# Designing a minibinder around a target methionine

A methionine stands out at this site on a PH domain-containing protein from Bacteria candidate phyla. It sits in a helix, and a 69-residue minibinder surrounds it with aromatic and aliphatic side chains. All structures here, and all verdicts on whether binding rises, falls or holds, are computed rather than measured.

Target sequence: MFSQGEREEVERWLRNFVTSHAKRESPRVEVVVAAEGPRDGRCYAVRLRLGERSAPSPGEEALELPFAEVAEGRSRMAWCEGLAARVRAMARELGEGGRGERKSA

Starting binder: SLSKQDIEMRQQTLEAVLKKLKKGYGPDEIRRRMQEFAKKFIPLMPQFKNWEMEVEEENGNLVVKTRKV

Structure prediction before any mutation:
């Protein structure tokens, strides 16, 4: 099992990585990462917020990422690319839902 | 401009890769593989586009440094 210090270090990495990609798509998005929950803190739960809106939506499950998956995946380019793409899609959905004319023609 | 959080995350990523590679390769192969990873990882985040990664030896140990170009 990972120590509390190790979980906090990986959580900071995750928050920073997700924030960097989310703000690339929508600069005003806030990132919420929770490391505690019904799974005894074995997963991070990630949501993006823009005002009162979120991605995933409040009625949907957060993006859940097992702790060990993040700790290993951050050293793998394909995993990082996949997470970045997912985060950008979430951020884009938030920006479009609130300001859908930014890229419309 | 580059935040402290972005710098920390980049460093943590590169150090995690280096730690993994040290388990299986010698210094020349480590340098090569680190460069290949950094070539994809650094531009994955546009705020890093003017930065380079170098693997250096300090006190007989490989370490990762980054610098603005």
């Amino acid at each position: 099992m990972f120590s509390q210090g190790e979980r906090e270090e990986v959580e900071r990495w995750l928050r920073n990585f997700v924030t960097s990609h989310a703000k690339r798509e929508s600069p005003r998005v806030e990132v919420v990462v929770a490391a505690e929950g019904p799974r005894d803190g074995r997963c991070y739960a990630v949501r993006l917020r823009l005002g009162e809106r979120s991605a995933p939506s409040p009625g949907e499950e957060a993006l859940e990422l097992p702790f060990a998956e993040v700790a290993e995946g951050r050293s793998r380019m394909a995993w990082c690319e996949g997470l970045a793409a997912r985060v950008r899609a979430m951020a884009r959905e938030l920006g479009e839902g609130g300001r859908g004319e930014r890229k419309s023609a | 401009s580059l935040s402290k959080q972005d710098i920390e995350m980049r460093q943590q990523t590169l150090e995690a890769v280096l730690k993994k590679l040290k388990k299986g390769y010698g210094p020349d192969e480590i340098r090569r593989r680190m460069q290949e990873f950094a070539k994809k990882f650094i531009p994955l985040m546009p705020q890093f586009k003017n930065w380079e990664m170098e693997v250096e030896e300090e006190n007989g140990n490989l370490v990762v440094k980054t610098r603005k170009v």

The methionine is target M77, met by the binder's helix 2. Binder helix 1 runs past target R12, W13, N16 and S75, while a binder loop reaches target S20, H21 and R24. Each variant carries mutations in the parent, meaning the best binder so far, and is compared with it.

## Q5Y

Could you say whether Q5Y is a favorable change for binding?

Result: No, it is predicted to be unfavorable. In helix 1, binder Q5 rests against target N16 and makes a backbone hydrogen bond with it. Tyrosine keeps the contact but loses the bond, and binder M45 leaves target F17. These losses may outweigh new contacts with target R74 and R24.

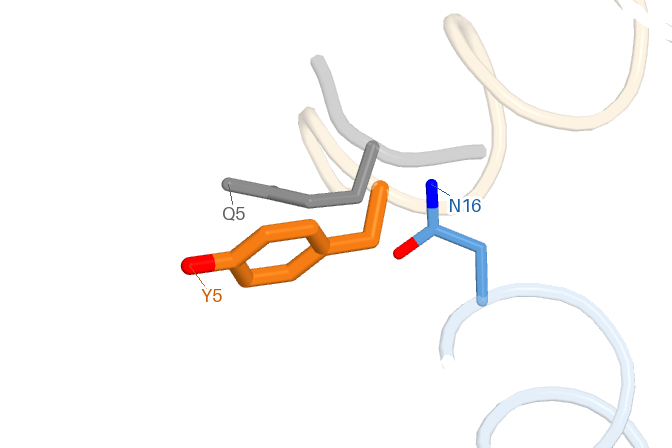
Q5Y beside target N16, with the old side chain in gray, the new one in orange and target residues in blue. In every panel, a dashed line is a polar contact in that particular model; a bond that most other predictions lack is treated as absent in the text.

## Q12E

Does Q12E favor or disfavor binding?

Result: It disfavors predicted binding. Binder Q12, in helix 1, lies against target W13. Glutamate gives that up for a salt bridge with target R12, while binder E8 loses its own bridge to R12 and binder M45 leaves target F17. The new charge appears merely to replace an existing pair, at a cost in packing.

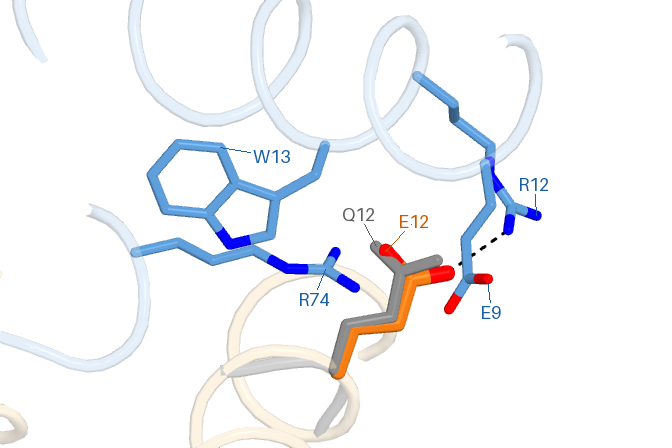
Q12E with target E9, R12, W13 and R74.

## E8K

True or false: E8K makes the binder weaker.

Result: True, it is predicted to become much weaker. Reversing this helix 1 charge removes the salt bridge with target R12, and the lysine only grazes target N16. Other contacts rearrange, with binder M9 coming away from target W13. A positive side chain probably suits the neighboring arginine poorly.

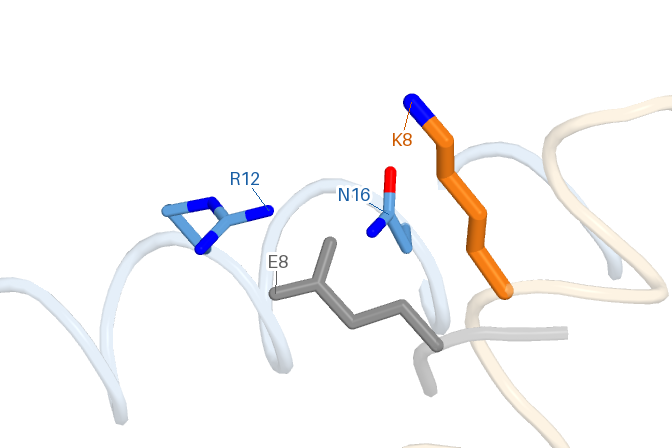
E8K with target R12 and N16.

## F41M

True or false: F41M would boost affinity.

Result: False; predicted affinity falls sharply. Binder F41, in helix 2, presses against target M77. The variant cannot be placed reliably on the target, so its contacts are unknown. A flexible methionine may be a poor substitute for a broad, rigid ring.

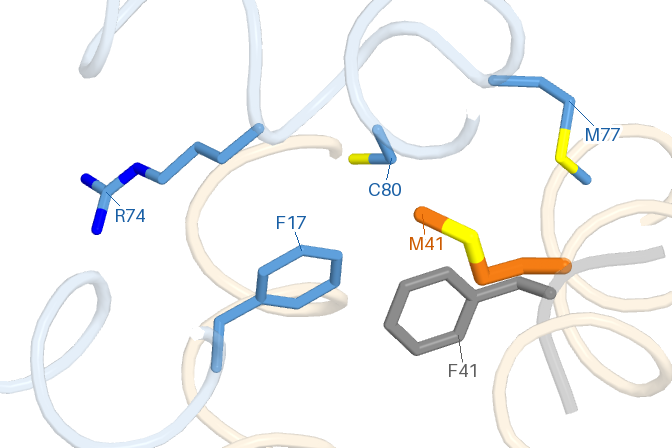
F41M with target F17, R74, M77 and C80.

## Q5F

Would Q5F tighten or loosen the grip on the target?

Result: It is expected to loosen it greatly. Like tyrosine, phenylalanine still touches target N16 but lacks the backbone hydrogen bond. Both results suggest that an aromatic ring fits here less well than glutamine, although the contacts do not explain why phenylalanine costs more.

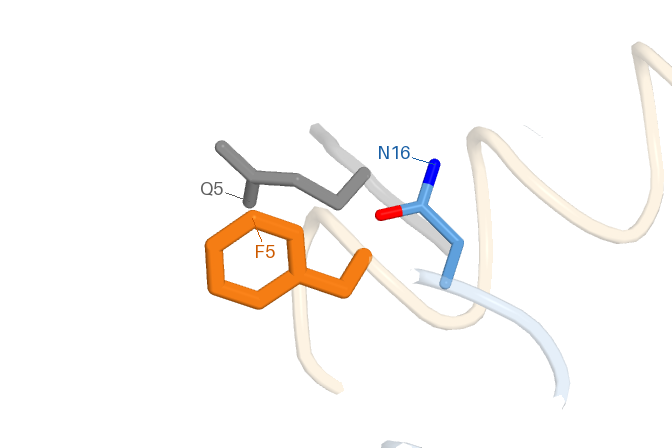
Q5F beside target N16.

## L44M

Is the L44M variant worse at binding than the parent?

Result: No, it is predicted to be better, and it becomes the parent. In helix 2, methionine keeps leucine's contacts with target F17, H21, M77, C80 and E81, along with the backbone hydrogen bond to target R24. Binder A16 also meets target R74. The unbranched chain may settle more comfortably into this largely hydrophobic pocket, though its unchanged partners leave the reason uncertain.

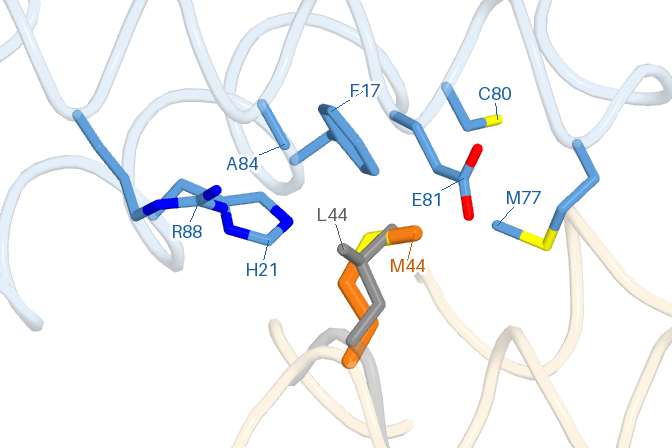
L44M among target F17, H21, M77, C80 and E81.

## M34L, M44F and Q47D

Are M34L, M44F and Q47D together a favorable change?

Result: No, they are predicted to be strongly unfavorable. Binder F44 keeps the pocket contacts and reaches target A84, but loses the backbone bond to target R24. In the loop, binder D47 loses glutamine's hydrogen bond to target S20. Binder position 34, in helix 2, has no lasting target contact either way. The missing bonds may matter, but no single mutation can be blamed.

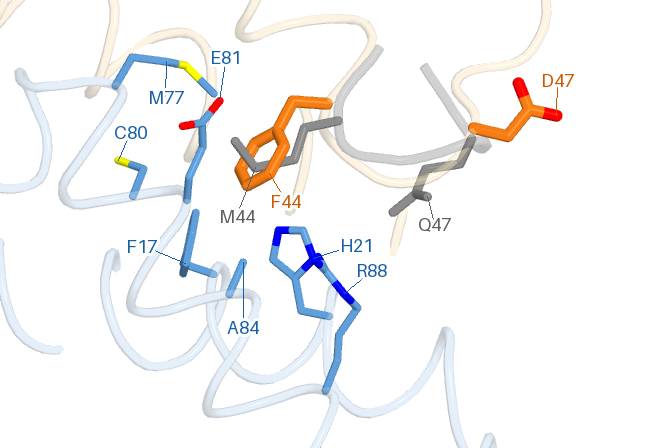
M44F and Q47D with target F17, H21, M77 and A84.

## K39E, K40E and M44F

Do K39E, K40E and M44F together favor or disfavor binding?

Result: They disfavor modeled binding. All lie in helix 2. Binder position 39 stays clear of the target, E40 touches target M77 as lysine does, and F44 adds target A84 while keeping the bond to target R24. The contacts do not explain the decline. Both variants carrying F44 fare worse, but neither isolates it.

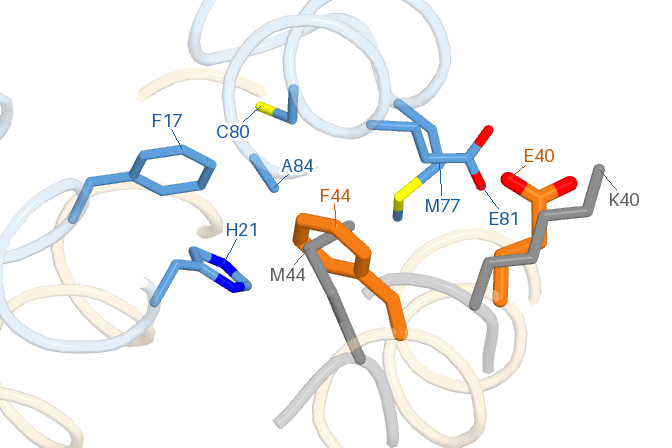
M44F and K40E with target F17, H21, M77 and A84.

## K20R

True or false: K20R weakens binding.

Result: False, predicted binding strengthens, and K20R is carried forward. The helix 1 lysine forms a salt bridge with target E72 and a hydrogen bond with target S75. Arginine gives up the bridge, keeps the hydrogen bond, also bonds to the S75 backbone and leans against target R76. Its broad, flat end group plausibly offers enough bonding and packing to offset the lost bridge, despite the like charge that remains nearby.

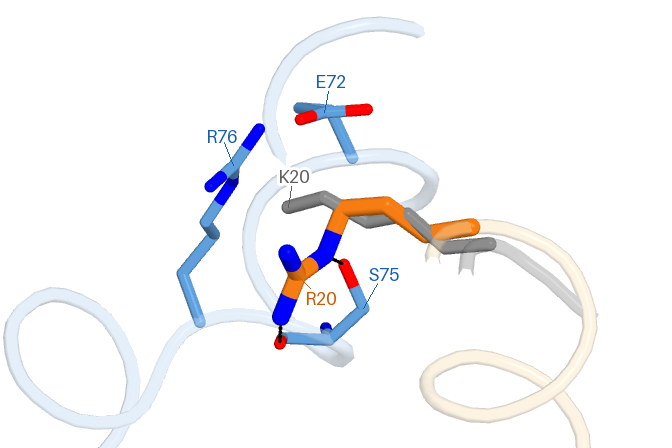
K20R with target E72, S75 and R76.

## F41Y

True or false: F41Y raises affinity.

Result: False; computed affinity goes down. Binder F41 sits against target M77, whereas tyrosine only brushes target M77 and F17. The added hydroxyl may be hard to accommodate in these nonpolar surroundings, nudging the ring out of place.

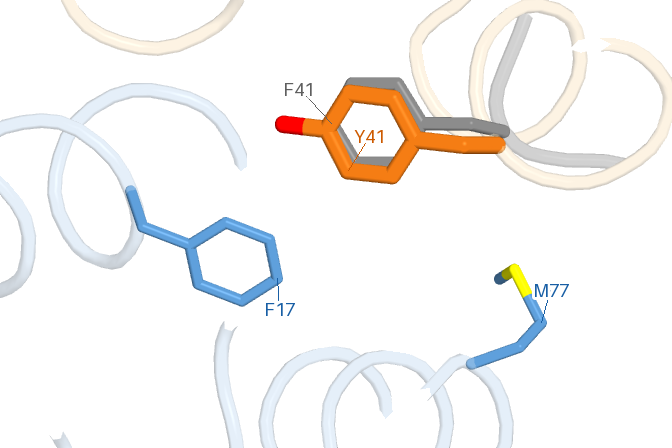
F41Y with target F17 and M77.

## P46I

Would P46I tighten or loosen the binder's hold?

Result: It loosens the predicted hold considerably. The loop proline lies against target R24, which isoleucine scarcely reaches. Its binder neighbors M45 and Q47 both lose their contacts with target S20. Proline restricts the backbone, so it probably holds the loop in a shape that serves these neighbors too.

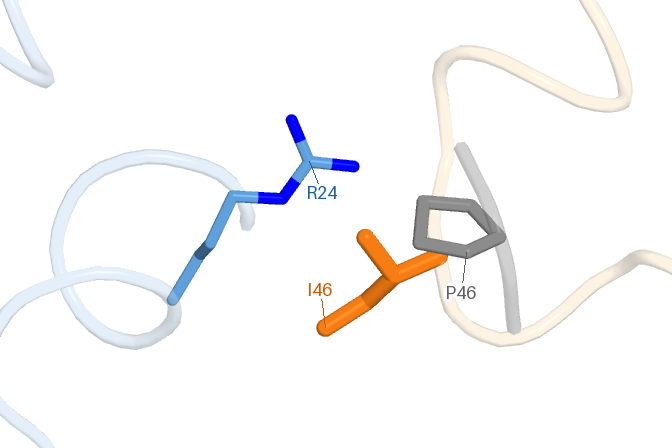
P46I beside target R24.

## F37D

Does the F37D variant bind less well than the parent?

Result: Yes, it is predicted to be far worse. In helix 2, binder F37 covers target S75, R76 and M77. Aspartate forms a salt bridge with R76, bonds to the M77 backbone and still touches M77, but the binder adopts a different pose. These polar interactions apparently cannot replace the ring's fit.

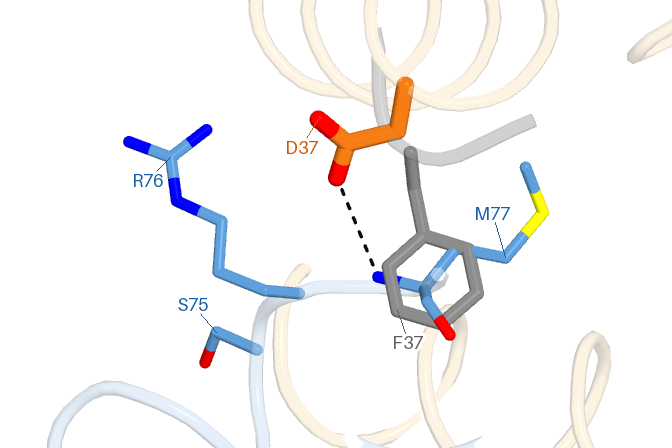
F37D with target S75, R76 and M77, the old binder overlaid on the new pose.

## F37L

Could you say whether F37L is favorable for binding?

Result: No, the prediction is strongly unfavorable. No dependable bound arrangement emerges, so leucine's contacts cannot be read. Taken with F37D, this suggests that the surface of target S75, R76 and M77 prefers phenylalanine's size and flatness, and that hydrophobicity alone is insufficient.

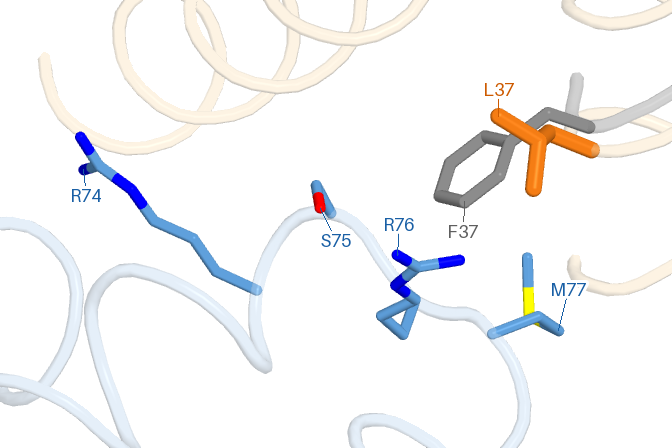
F37L overlaid on the earlier pose, with target R74, S75, R76 and M77.

## K40E, V55L and V64P

Does combining K40E, V55L and V64P favor or disfavor binding?

Result: It favors predicted binding, and all three mutations enter the parent. Binder E40 keeps lysine's contact with target M77. Binder positions 55 and 64, in strands 1 and 2, make no lasting target contact before or after. The contacts leave the gain unexplained, and credit belongs to the set, especially as K40E also appears in a losing combination.

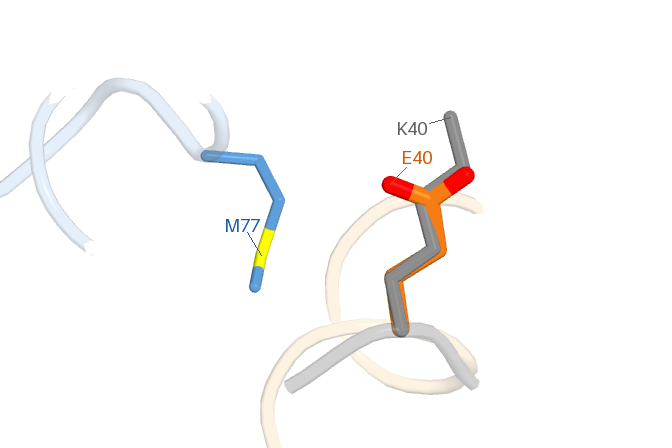
K40E beside target M77.

## T13I, F37R and P46W

True or false: T13I, F37R and P46W together make a weaker binder.

Result: True, it is expected to be much weaker. In the parent, T13 of helix 1 hydrogen-bonds to target W13, F37 covers the patch around target R76, and P46 meets target R24. The variant has no trustworthy placement. Losing threonine's hydroxyl, bringing positive charge toward R76 and freeing the loop could each contribute.

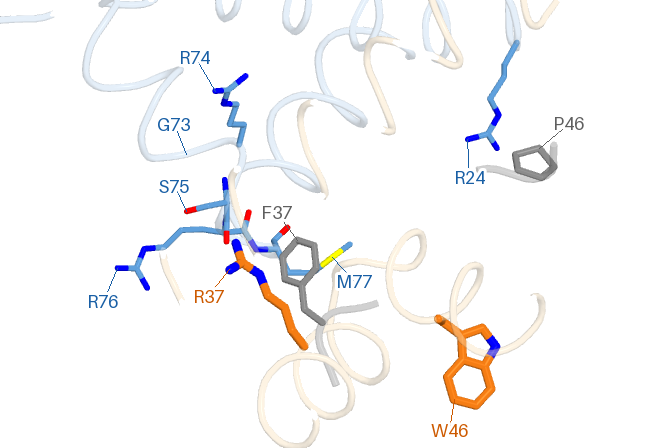
F37R and P46W overlaid on the earlier pose, with target R24, S75, R76 and M77.

## D6E, F41H and M44L

True or false: D6E, F41H and M44L together would boost affinity.

Result: False; predicted affinity drops steeply. In helix 1, binder E6 keeps aspartate's hydrogen bond to target S20. Binder H41 still touches target M77, but binder L44 and E40 lose that contact, although L44 gains a backbone bond to target R24. Binder F37 also leaves target R76, and binder M45 leaves target F17. Looser packing may be responsible, but the mutations' effects cannot be separated.

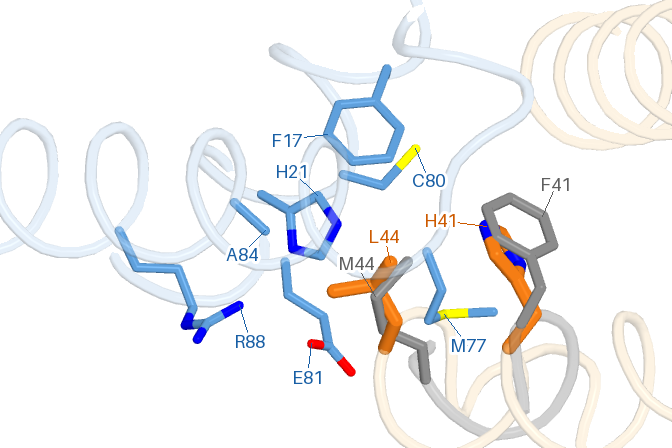
M44L and F41H among target F17, H21, M77, C80 and E81.

## D6H, K19R and M44G

Would D6H, K19R and M44G together tighten or loosen the grip?

Result: They loosen the modeled grip greatly. Binder H6 loses the hydrogen bond to target S20, and G44 has no side chain to fill the pocket. Binder position 19, in helix 1, stays out of steady contact. The binder shifts, and its R20 gains a salt bridge to target E72 while its E8 loses the one to target R12. The emptied pocket is a plausible cause, though not an isolated one.

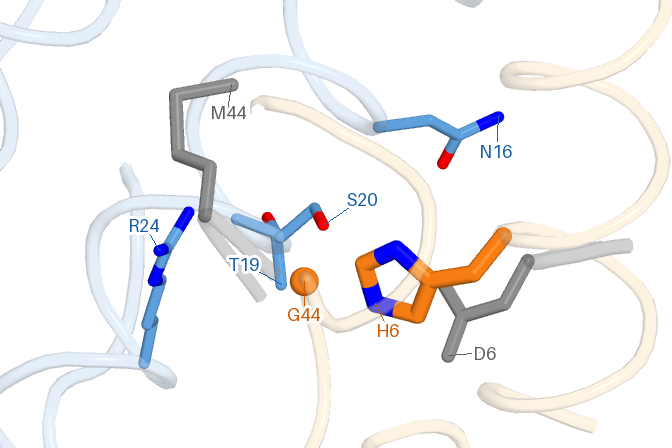
M44G and D6H with target N16, T19, S20 and R24, the old binder overlaid on the new pose.

## E40P

Is the E40P variant worse at binding than the parent?

Result: Yes, it is computed to be far worse. Binder E40 rests against target M77, while the variant's position on the target is unresolved. Proline lacks the backbone hydrogen that helical bonding requires, so it may distort helix 2, which also carries F37, F41 and M44.

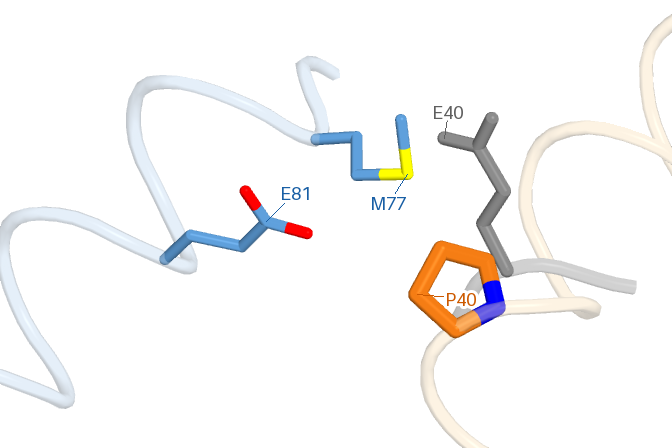
E40P with target M77 and E81.

## D6F, E8Q and E40A

Are D6F, E8Q and E40A together favorable for binding?

Result: No, they are predicted to be highly unfavorable. Binder F6 trades a hydrogen bond to target S20 for contact with target N16, T19 and S20. Neutral binder Q8 loses the salt bridge to target R12, while binder A40 still touches target M77. The lost polar interactions may outweigh the added packing, in line with E8K, but the mutations are only tested together.

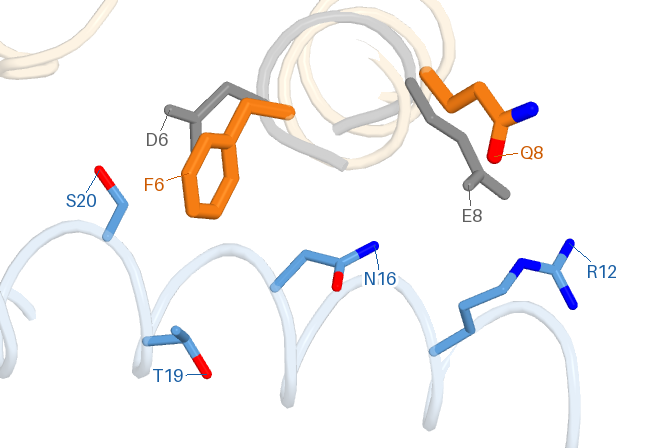
D6F and E8Q with target R12, N16, T19 and S20.

## The final design

The best design carries K20R, K40E, L44M, V55L and V64P, and is predicted to bind far better than the starting binder.

Final sequence: SLSKQDIEMRQQTLEAVLKRLKKGYGPDEIRRRMQEFAKEFIPMMPQFKNWEMELEEENGNLVPKTRKV

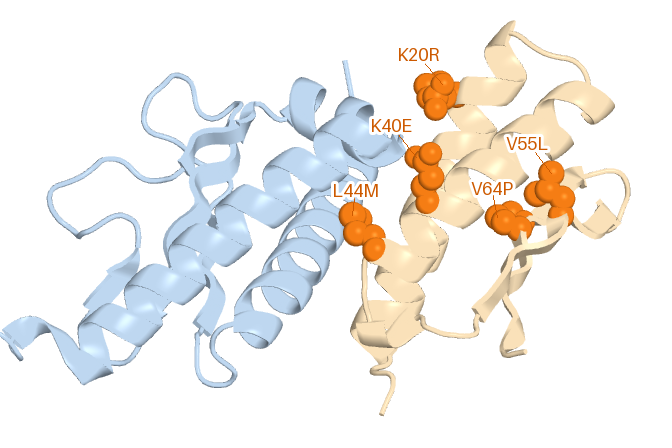
The final complex, with the target in pale blue, the binder in pale orange and side chains that differ from the start as orange spheres.

## What this target wants

The predictions favor a closely fitted hydrophobic face around target M77: phenylalanine at binder positions 37 and 41, and methionine at 44 in the pocket lined by target F17, H21 and C80. Even conservative replacements of either phenylalanine lower predicted binding.

Along binder helix 1, they favor glutamine at 5 beside target N16, glutamate at 8 facing target R12, glutamine at 12 against target W13, and arginine at 20 by target S75 and R76. In the loop they favor proline at 46 against target R24. The best design also retains hydrogen bonds from binder D6 and Q47 to target S20, and from binder T13 to target W13, although these positions are only changed in combinations.

The predictions argue against aromatic rings at binder position 5, positive charge at 8, a competing acid at 12, proline at 40, and trading the ring at 37 for a salt bridge.